Fitting a helical minibinder to a GreA/GreB C-terminal domain

A helix binding this site has to cover exposed prolines, aromatic rings and other greasy side chains while also accommodating a pair of aspartates and stretches of bare backbone. Burying the greasy parts is favorable, but any polar group that loses its water needs a new partner. The target here was the transcription elongation factor GreA/GreB C-terminal domain-containing protein from Paenibacillus, and the binder was a 63-residue minibinder. All structures and binding effects below were predicted, not measured, and may be mistaken.

Target sequence: MNPSFGRGARTQLINQLLYFDEQSSAFLDDFCPQQGKERVNLEKFIEQYTAVLERLLAQDEVQFMQSLYSKVLIGSSVKVKYDDDGLEETFTIVFPTLTAPDKNYVSFLSPMGRQLLLATSGAVLTIEIPAGSFTVTIEEVKYACSGEFTKTG

Starting binder: NEEEELIIEILEEYLEETGEEPDEDELREIFEEYGFSNFPSVDDFIVEVRQIFRAIKLKKKKQ

A model of the two together, with the target as the first chain:
């Protein structure tokens, strides 16, 4: 594995942790401004995510690299297999401002993105969508270095 | 919610009339026409509609 890739991935995840530590209230104001249960649930979801990031970043290089191939993070590329027809699709989980249909970049706040986040490679998930649900198997997880909050600068 | 119900109705009707999923340009036109304020952007709408359509097709297949 390329050591410069590992350093780049670690840097992105550190930046996410710092962003959420410093800017979570502003983030919530932008994306879930209404006070209530949904905002509280999103706060808890972000806290769960950042706690996982802290544990991953405390790992040594070998363990950290293994985690990048096993756990879905903001910036991961995730290949799923739909159980109903066996088709495969790859999603990249990104911050909300980076959603891109032509690249299959999905926000970690979207129903699909939220339900994939923090899942483990090999897991079988039931994805809940407004029109119903379907089952997917996570076939492969990679860190695609797509975890930047902004493209500018 | 009411916006989600409307989206599902539109997509079910499109499937019944055409047998196909709307393409990206068609989804942009639908978003512009209705405004769907619960989505941060048209790109977020397009991505989510693809998953909604899968669920609709799966439900229909079971019937």

The binder's third helix lay across the site, with its early turns against target T99 and P101 and its later turns against target Y82, D84, D85 and the stretch from I129 to F134. The first helix also reached target P130 and A131. Every swap below was made in the binder, on the running best, which began as the starting design.

The first variant, R50->Y/I52->L/R54->Y, came out far behind in the prediction. Binder R50 had hydrogen-bonded to the backbone of target P101, I52 had rested on target I129 and P130, and R54 had lain against target Y82 and F134 while forming salt bridges with D84 and D85. No reliable pose emerged for the variant. Tyrosine cannot supply arginine's charge, which may have been part of the cost.

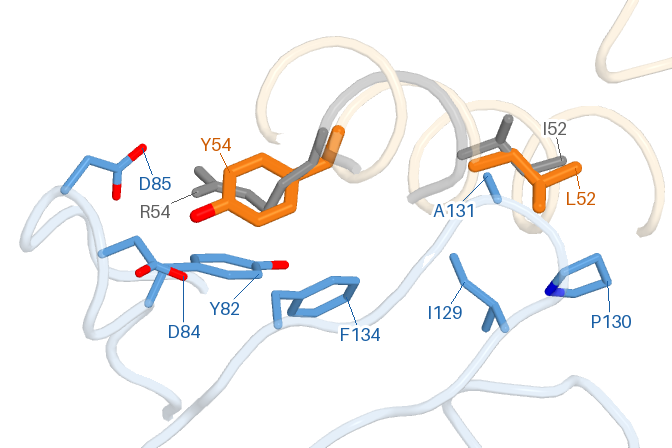
R54->Y and I52->L near target Y82, D84, D85, I129 and F134, with old side chains gray, new ones orange and target residues blue. Here and below, any dashes link polar atoms that lie close in one sampled model; the discussion ignores those that don't recur across predictions.

For E4->P/I52->M/A55->F, the predicted effect was strongly negative. P4 still met target P130, M52 shifted from target I129 toward A131, and F55 added target S133 to alanine's contacts with A131 and G132. Meanwhile binder Q51 and R54 both lost target F134, and I8 lost target P130. A bulky ring at 55 may have propped the helix away from the surface.

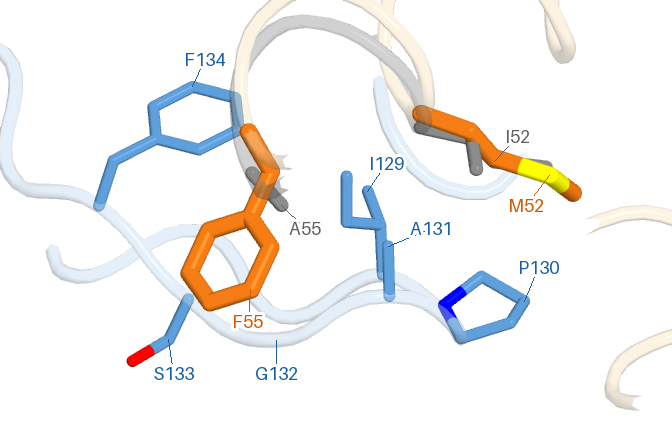
A55->F and I52->M beside the target stretch from I129 to F134.

E4->D/E24->L/I52->V underperformed in silico. D4 kept the contact with target P130, but the smaller V52 held only target I129 and gave up P130. Binder E24, in the second helix, had grazed target P101 and D102, whereas L24 found no lasting partner. Thinner packing at 52 was one plausible cause.

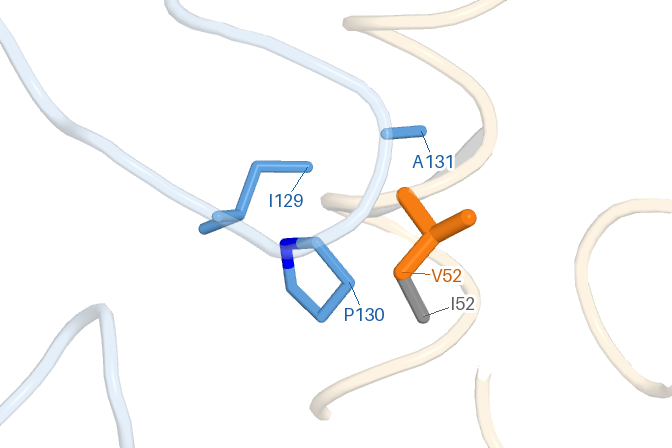
I52->V with target I129, P130 and A131.

With E24->W/D43->E/K59->P, the design fell well behind in the prediction. W24 settled on target P101 and D102, E43 kept aspartate's contacts with target T99 and P101, and P59 lost lysine's faint touch on target A131. Despite some new packing elsewhere, binder Q51 lost its hydrogen bond to target Y82 and its contact with F134, and R50 stopped resting on target P101. Proline lacks the backbone NH a helix needs, so it may have distorted the end of the third helix.

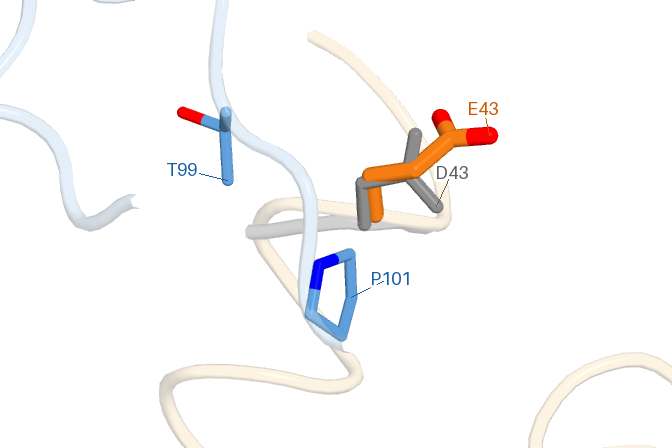
D43->E next to target T99 and P101.

D43->E/R54->K/A55->L underperformed badly in silico. E43 again kept its neighbors, and L55 spread across target I129 and A131 through F134. K54, though still positive, touched only target Y82 and made neither salt bridge, while binder Q51 and L58 came off target F134. Charge alone may not have been enough at 54, since arginine's flat, branched tip suits both aromatic rings and carboxylates, but crowding by L55 could also explain the losses.

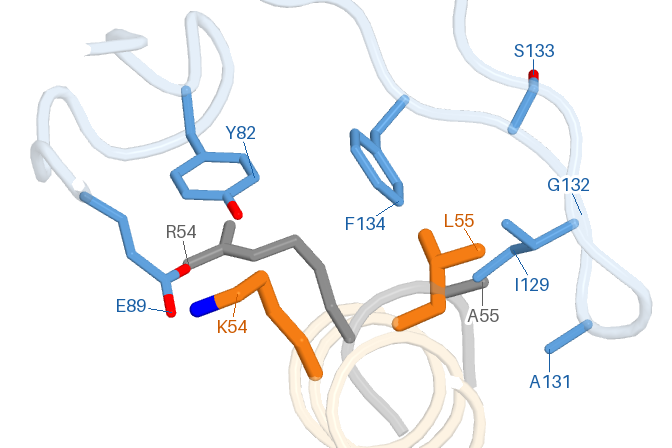
A55->L and R54->K among target Y82, E89, I129 and F134.

The swaps R28->N/R50->I had a large negative predicted effect, and the complex could not be modelled with confidence. Binder R28 had only brushed target P101, while R50 had donated a hydrogen bond to that residue's backbone. An isoleucine side chain has no donor to offer there.

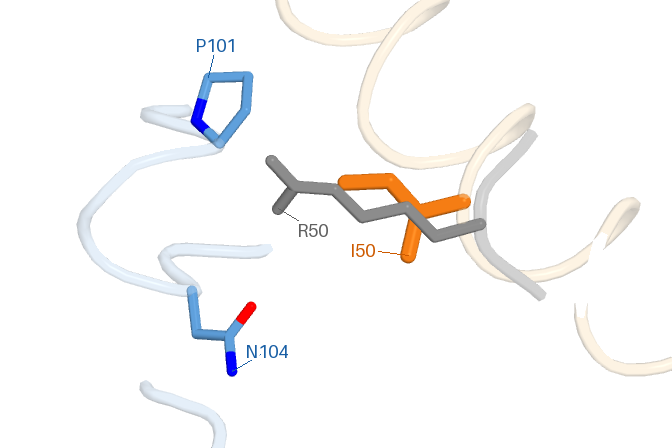
R50->I near target P101 and N104.

D44->F/L58->K came out about level with the running best in the prediction. F44 abandoned aspartate's hydrogen bond to target T99 and lay on target S107, L109 and S110 instead. K58 exchanged leucine's packing on target D84 and F134 for a hydrogen bond to the backbone of S133, and binder P40 picked up target F31. The gains and losses apparently balanced, and the swaps were not kept.

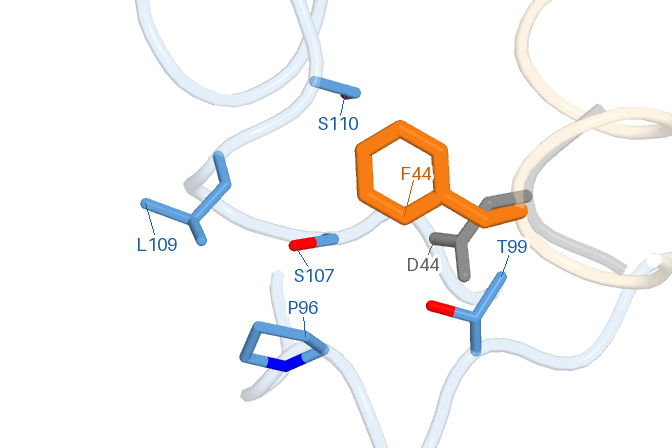
D44->F with target T99, S107, L109 and S110.

D44->E/R54->E/L58->F finished far behind in the prediction, without a trustworthy pose. The swaps altered the binder's hydrogen-bonding partner for target T99 and both residues that had contacted target D84. The likeliest problem was E54, which put a negative charge where arginine had paired with target D84 and D85.

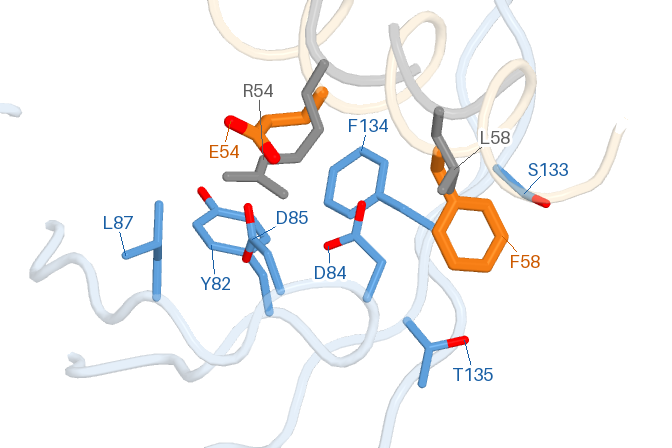
R54->E and L58->F around target Y82, D84, D85 and F134.

The predicted effect of D43->E/R50->I was negative. E43 stayed on target T99 and P101, but I50 made no stable contact, so the hydrogen bond to the P101 backbone was gone. Binder Q51 also lost its bond to target Y82, although P40 gained target F31. Greasiness at 50 seemed a poor substitute for arginine's reach and donor groups.

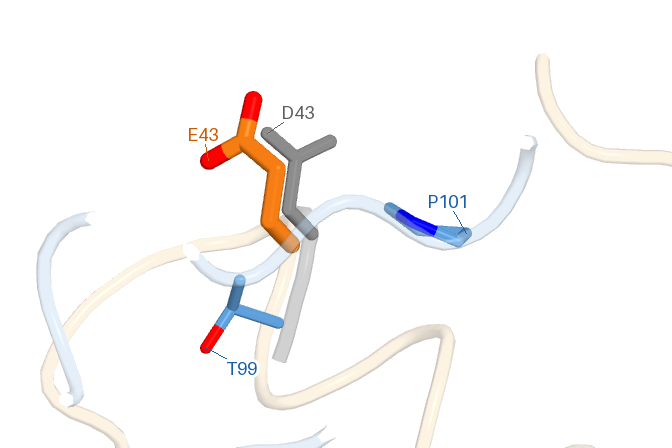
D43->E alongside target T99 and P101.

D44->L/R54->I underperformed by a wide margin in silico and gave no dependable pose. Both swaps replaced charged binder residues with hydrocarbon, removing the groups that had bonded to target T99, D84 and D85. Since the design had tolerated phenylalanine at 44, I would suspect the loss of R54 first.

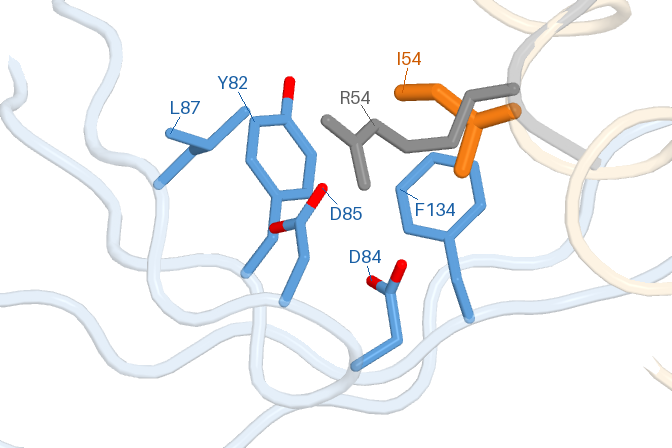
R54->I, laid onto the earlier design's pose, with target Y82, D84, D85 and F134.

For I8->V/V47->T/L58->K, the predicted effect was roughly neutral. V8 still reached target P130 and A131, and T47 kept target P101 and V106 while letting go of T99. K58 again bonded to the backbone of target S133, and binder P40 again met target F31. Valine and threonine preserved the branched shapes of the residues they replaced, which may be why little changed. The starting design remained the running best.

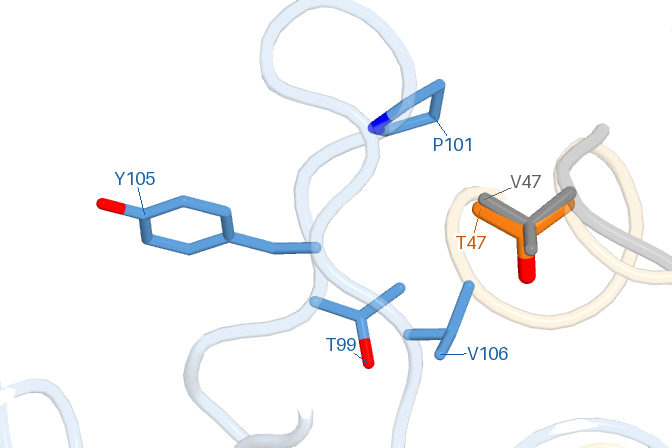
V47->T facing target T99, P101 and V106.

D44->H/E48->V/I52->S came out behind in the prediction. All the new side chains made only glancing contact: H44 with target T99 and S107, V48 with target P111, and S52 with target I129 and A131. Binder Q51 moved its hydrogen bond from target Y82 to the backbone of M112 and left F134, which binder A55 now touched. Shorter side chains at 48 and 52 probably left this hydrophobic patch poorly covered.

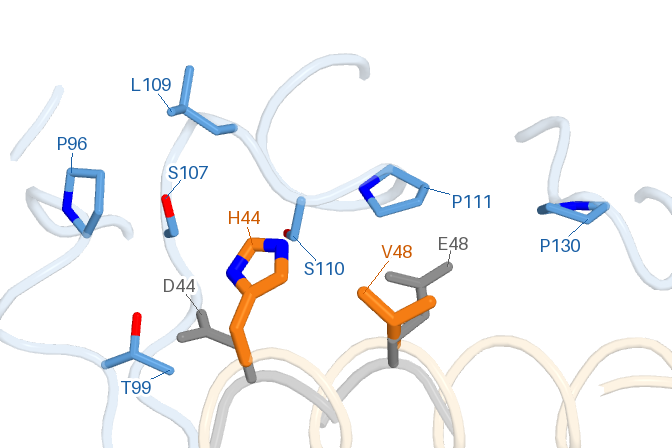
D44->H and E48->V near target T99, S107, P111 and P130.

The predicted effect of I8->A/D44->E/Q51->K was heavily negative, and no convincing pose was found. Binder Q51 had bonded to target Y82 from among M112, I129 and F134. That greasy setting should suit a neutral amide better than a charged amine, though trimming I8 away from target P130 and A131 or lengthening D44 could also have contributed.

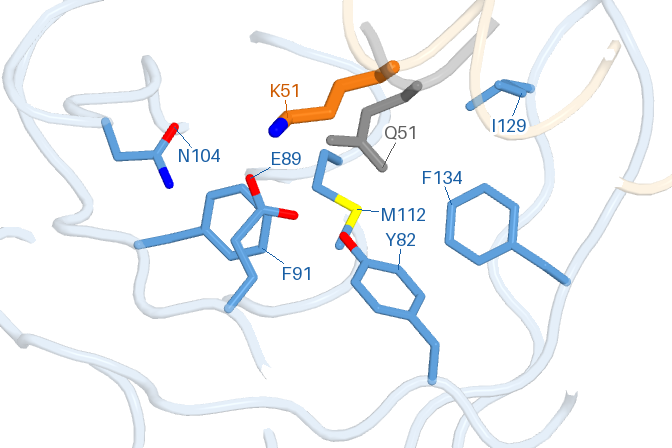
Q51->K surrounded by target Y82, F91, M112, I129 and F134.

I8->L/E24->P/A55->G trailed far behind in the prediction. L8 kept target A131 but lost P130, P24 had no lasting contact, and G55 only skimmed target I129 and A131. Removing alanine's methyl group loosened the local packing, and because glycine and proline both tend to destabilize helices, the binder's fold may have suffered too.

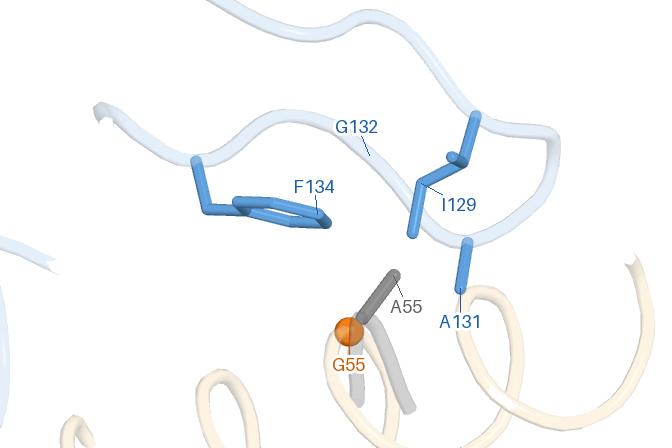
A55->G opposite target I129, A131, G132 and F134.

R54->I/A55->M also underperformed severely in silico. There was no credible pose to inspect, but isoleucine could not have kept the salt bridges to target D84 and D85, and methionine needed more room than alanine had occupied against target A131 and G132. Either could have been responsible.

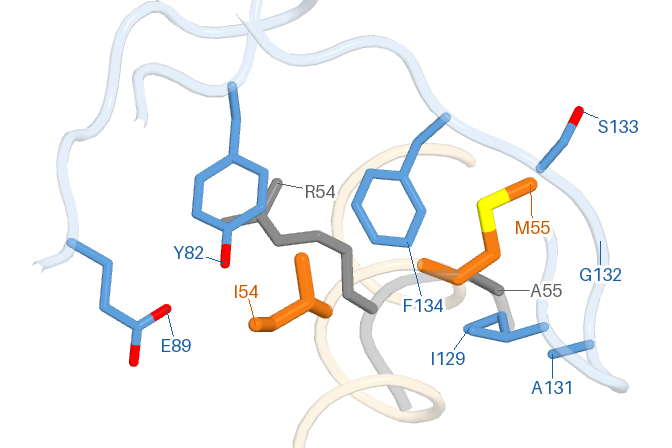
A55->M and R54->I with target Y82, E89, I129 and F134.

E48->L/A55->W had a negative predicted effect. L48 added target P130 to its contact with P111, and W55 covered target I129 and A131 through F134, with a hydrogen bond to the S133 backbone. Yet binder Q51 lost target Y82 and F134, and R54 lost its salt bridge to target D84. The added contacts, including some elsewhere, apparently did not repay the disturbance to those neighbors.

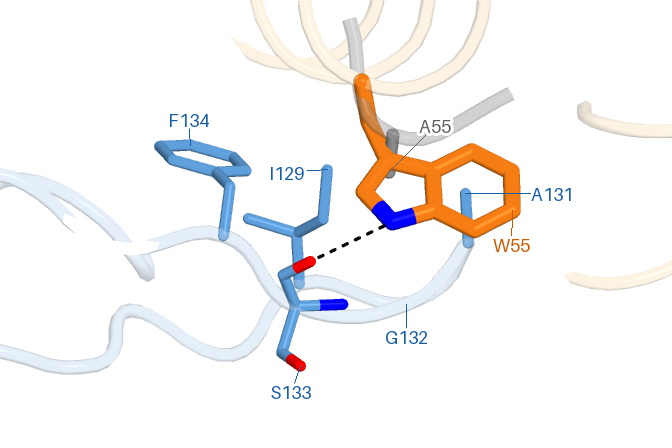
A55->W against target I129, A131, G132, S133 and F134.

E4->D/I52->M/L58->I outperformed the running best in silico and replaced it. D4 stayed on target P130, I58 kept target D84 and F134, and M52 held target I129 while trading P130 for A131. Binder I56 also gained target A131, though R50 stopped packing on target P101. The flexible methionine may have improved the fit without displacing Q51 or R54. However, D4 and M52 had each appeared in a losing variant, so no single swap could take the credit.

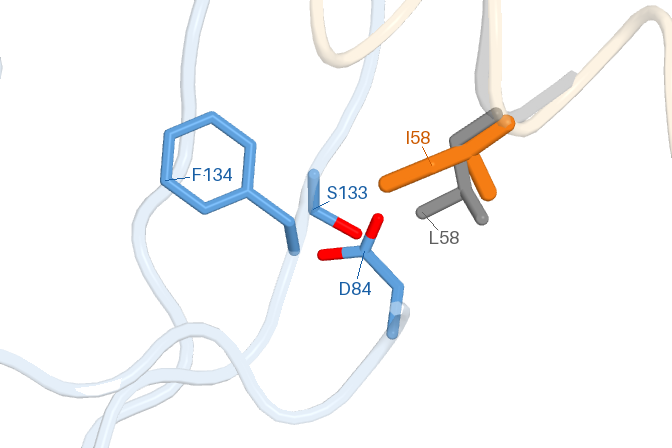
L58->I beside target D84, S133 and F134.

Built on that design, V47->L/V49->A came out ahead in the prediction and was carried forward. L47 kept target P101 and V106 but dropped T99, and binder position 49 made no stable target contact before or after. The contacts did not explain the gain. Leucine and alanine both favor helices more than valine does, so a steadier third helix was one possibility.

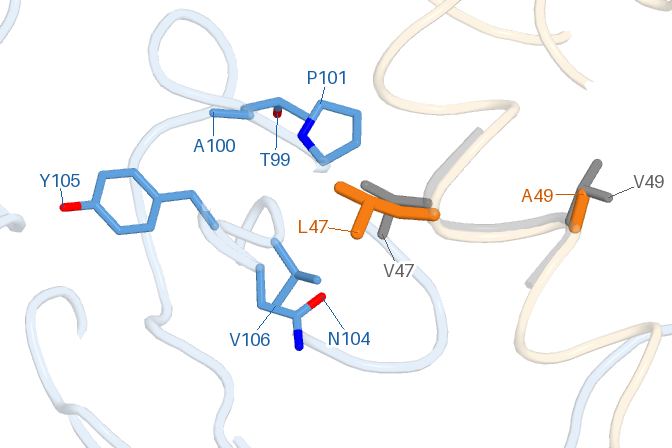
V47->L and V49->A near target T99, P101 and V106.

That design was the best overall, with a confidently modelled interface and a better predicted result than the start. It carried E4->D/V47->L/V49->A/I52->M/L58->I.

Final binder: NEEDELIIEILEEYLEETGEEPDEDELREIFEEYGFSNFPSVDDFILEARQMFRAIKIKKKKQ

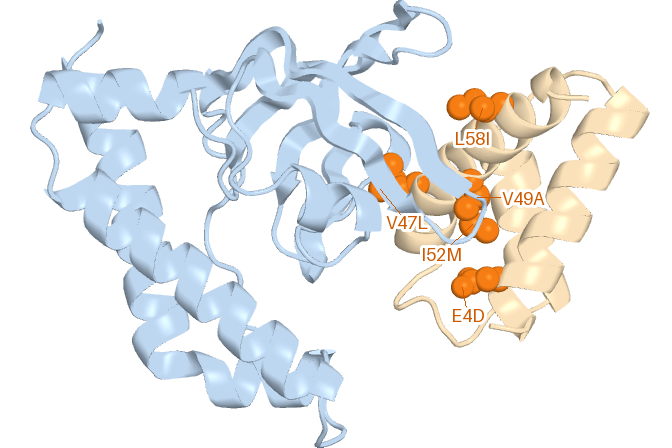
The whole final complex, with the target pale blue, the binder pale orange and the side chains that differ from the start as orange spheres.

Taken together, the predictions favored a polar core on the binder's third helix: R50 donating to the backbone of target P101, a neutral Q51 bonding to target Y82, and R54 lying on target Y82 and F134 while pairing with D84 and D85. Every variant that replaced one of these fell behind, as did every variant that changed A55, where alanine seemed the right size for target A131 and G132. Each of those variants included other swaps, so the individual roles remained inferences.

Around that core, the predictions favored medium hydrophobic side chains: leucine at 47 for target P101 and V106, methionine at 52 for target I129 and A131, and isoleucine at 58 for target F134. Binder D43, D44 and I46 covered the T99 and P101 end of the site, E48 lay on target P111, and D4 and I8 met target P130 and A131. Positions 44 and 58 allowed some alternatives. The modelled results argued against losing the arginines, putting a charge at 51, shrinking 52, introducing proline or glycine into the helices, and adding bulk at 55 that gains contacts at the expense of its neighbors.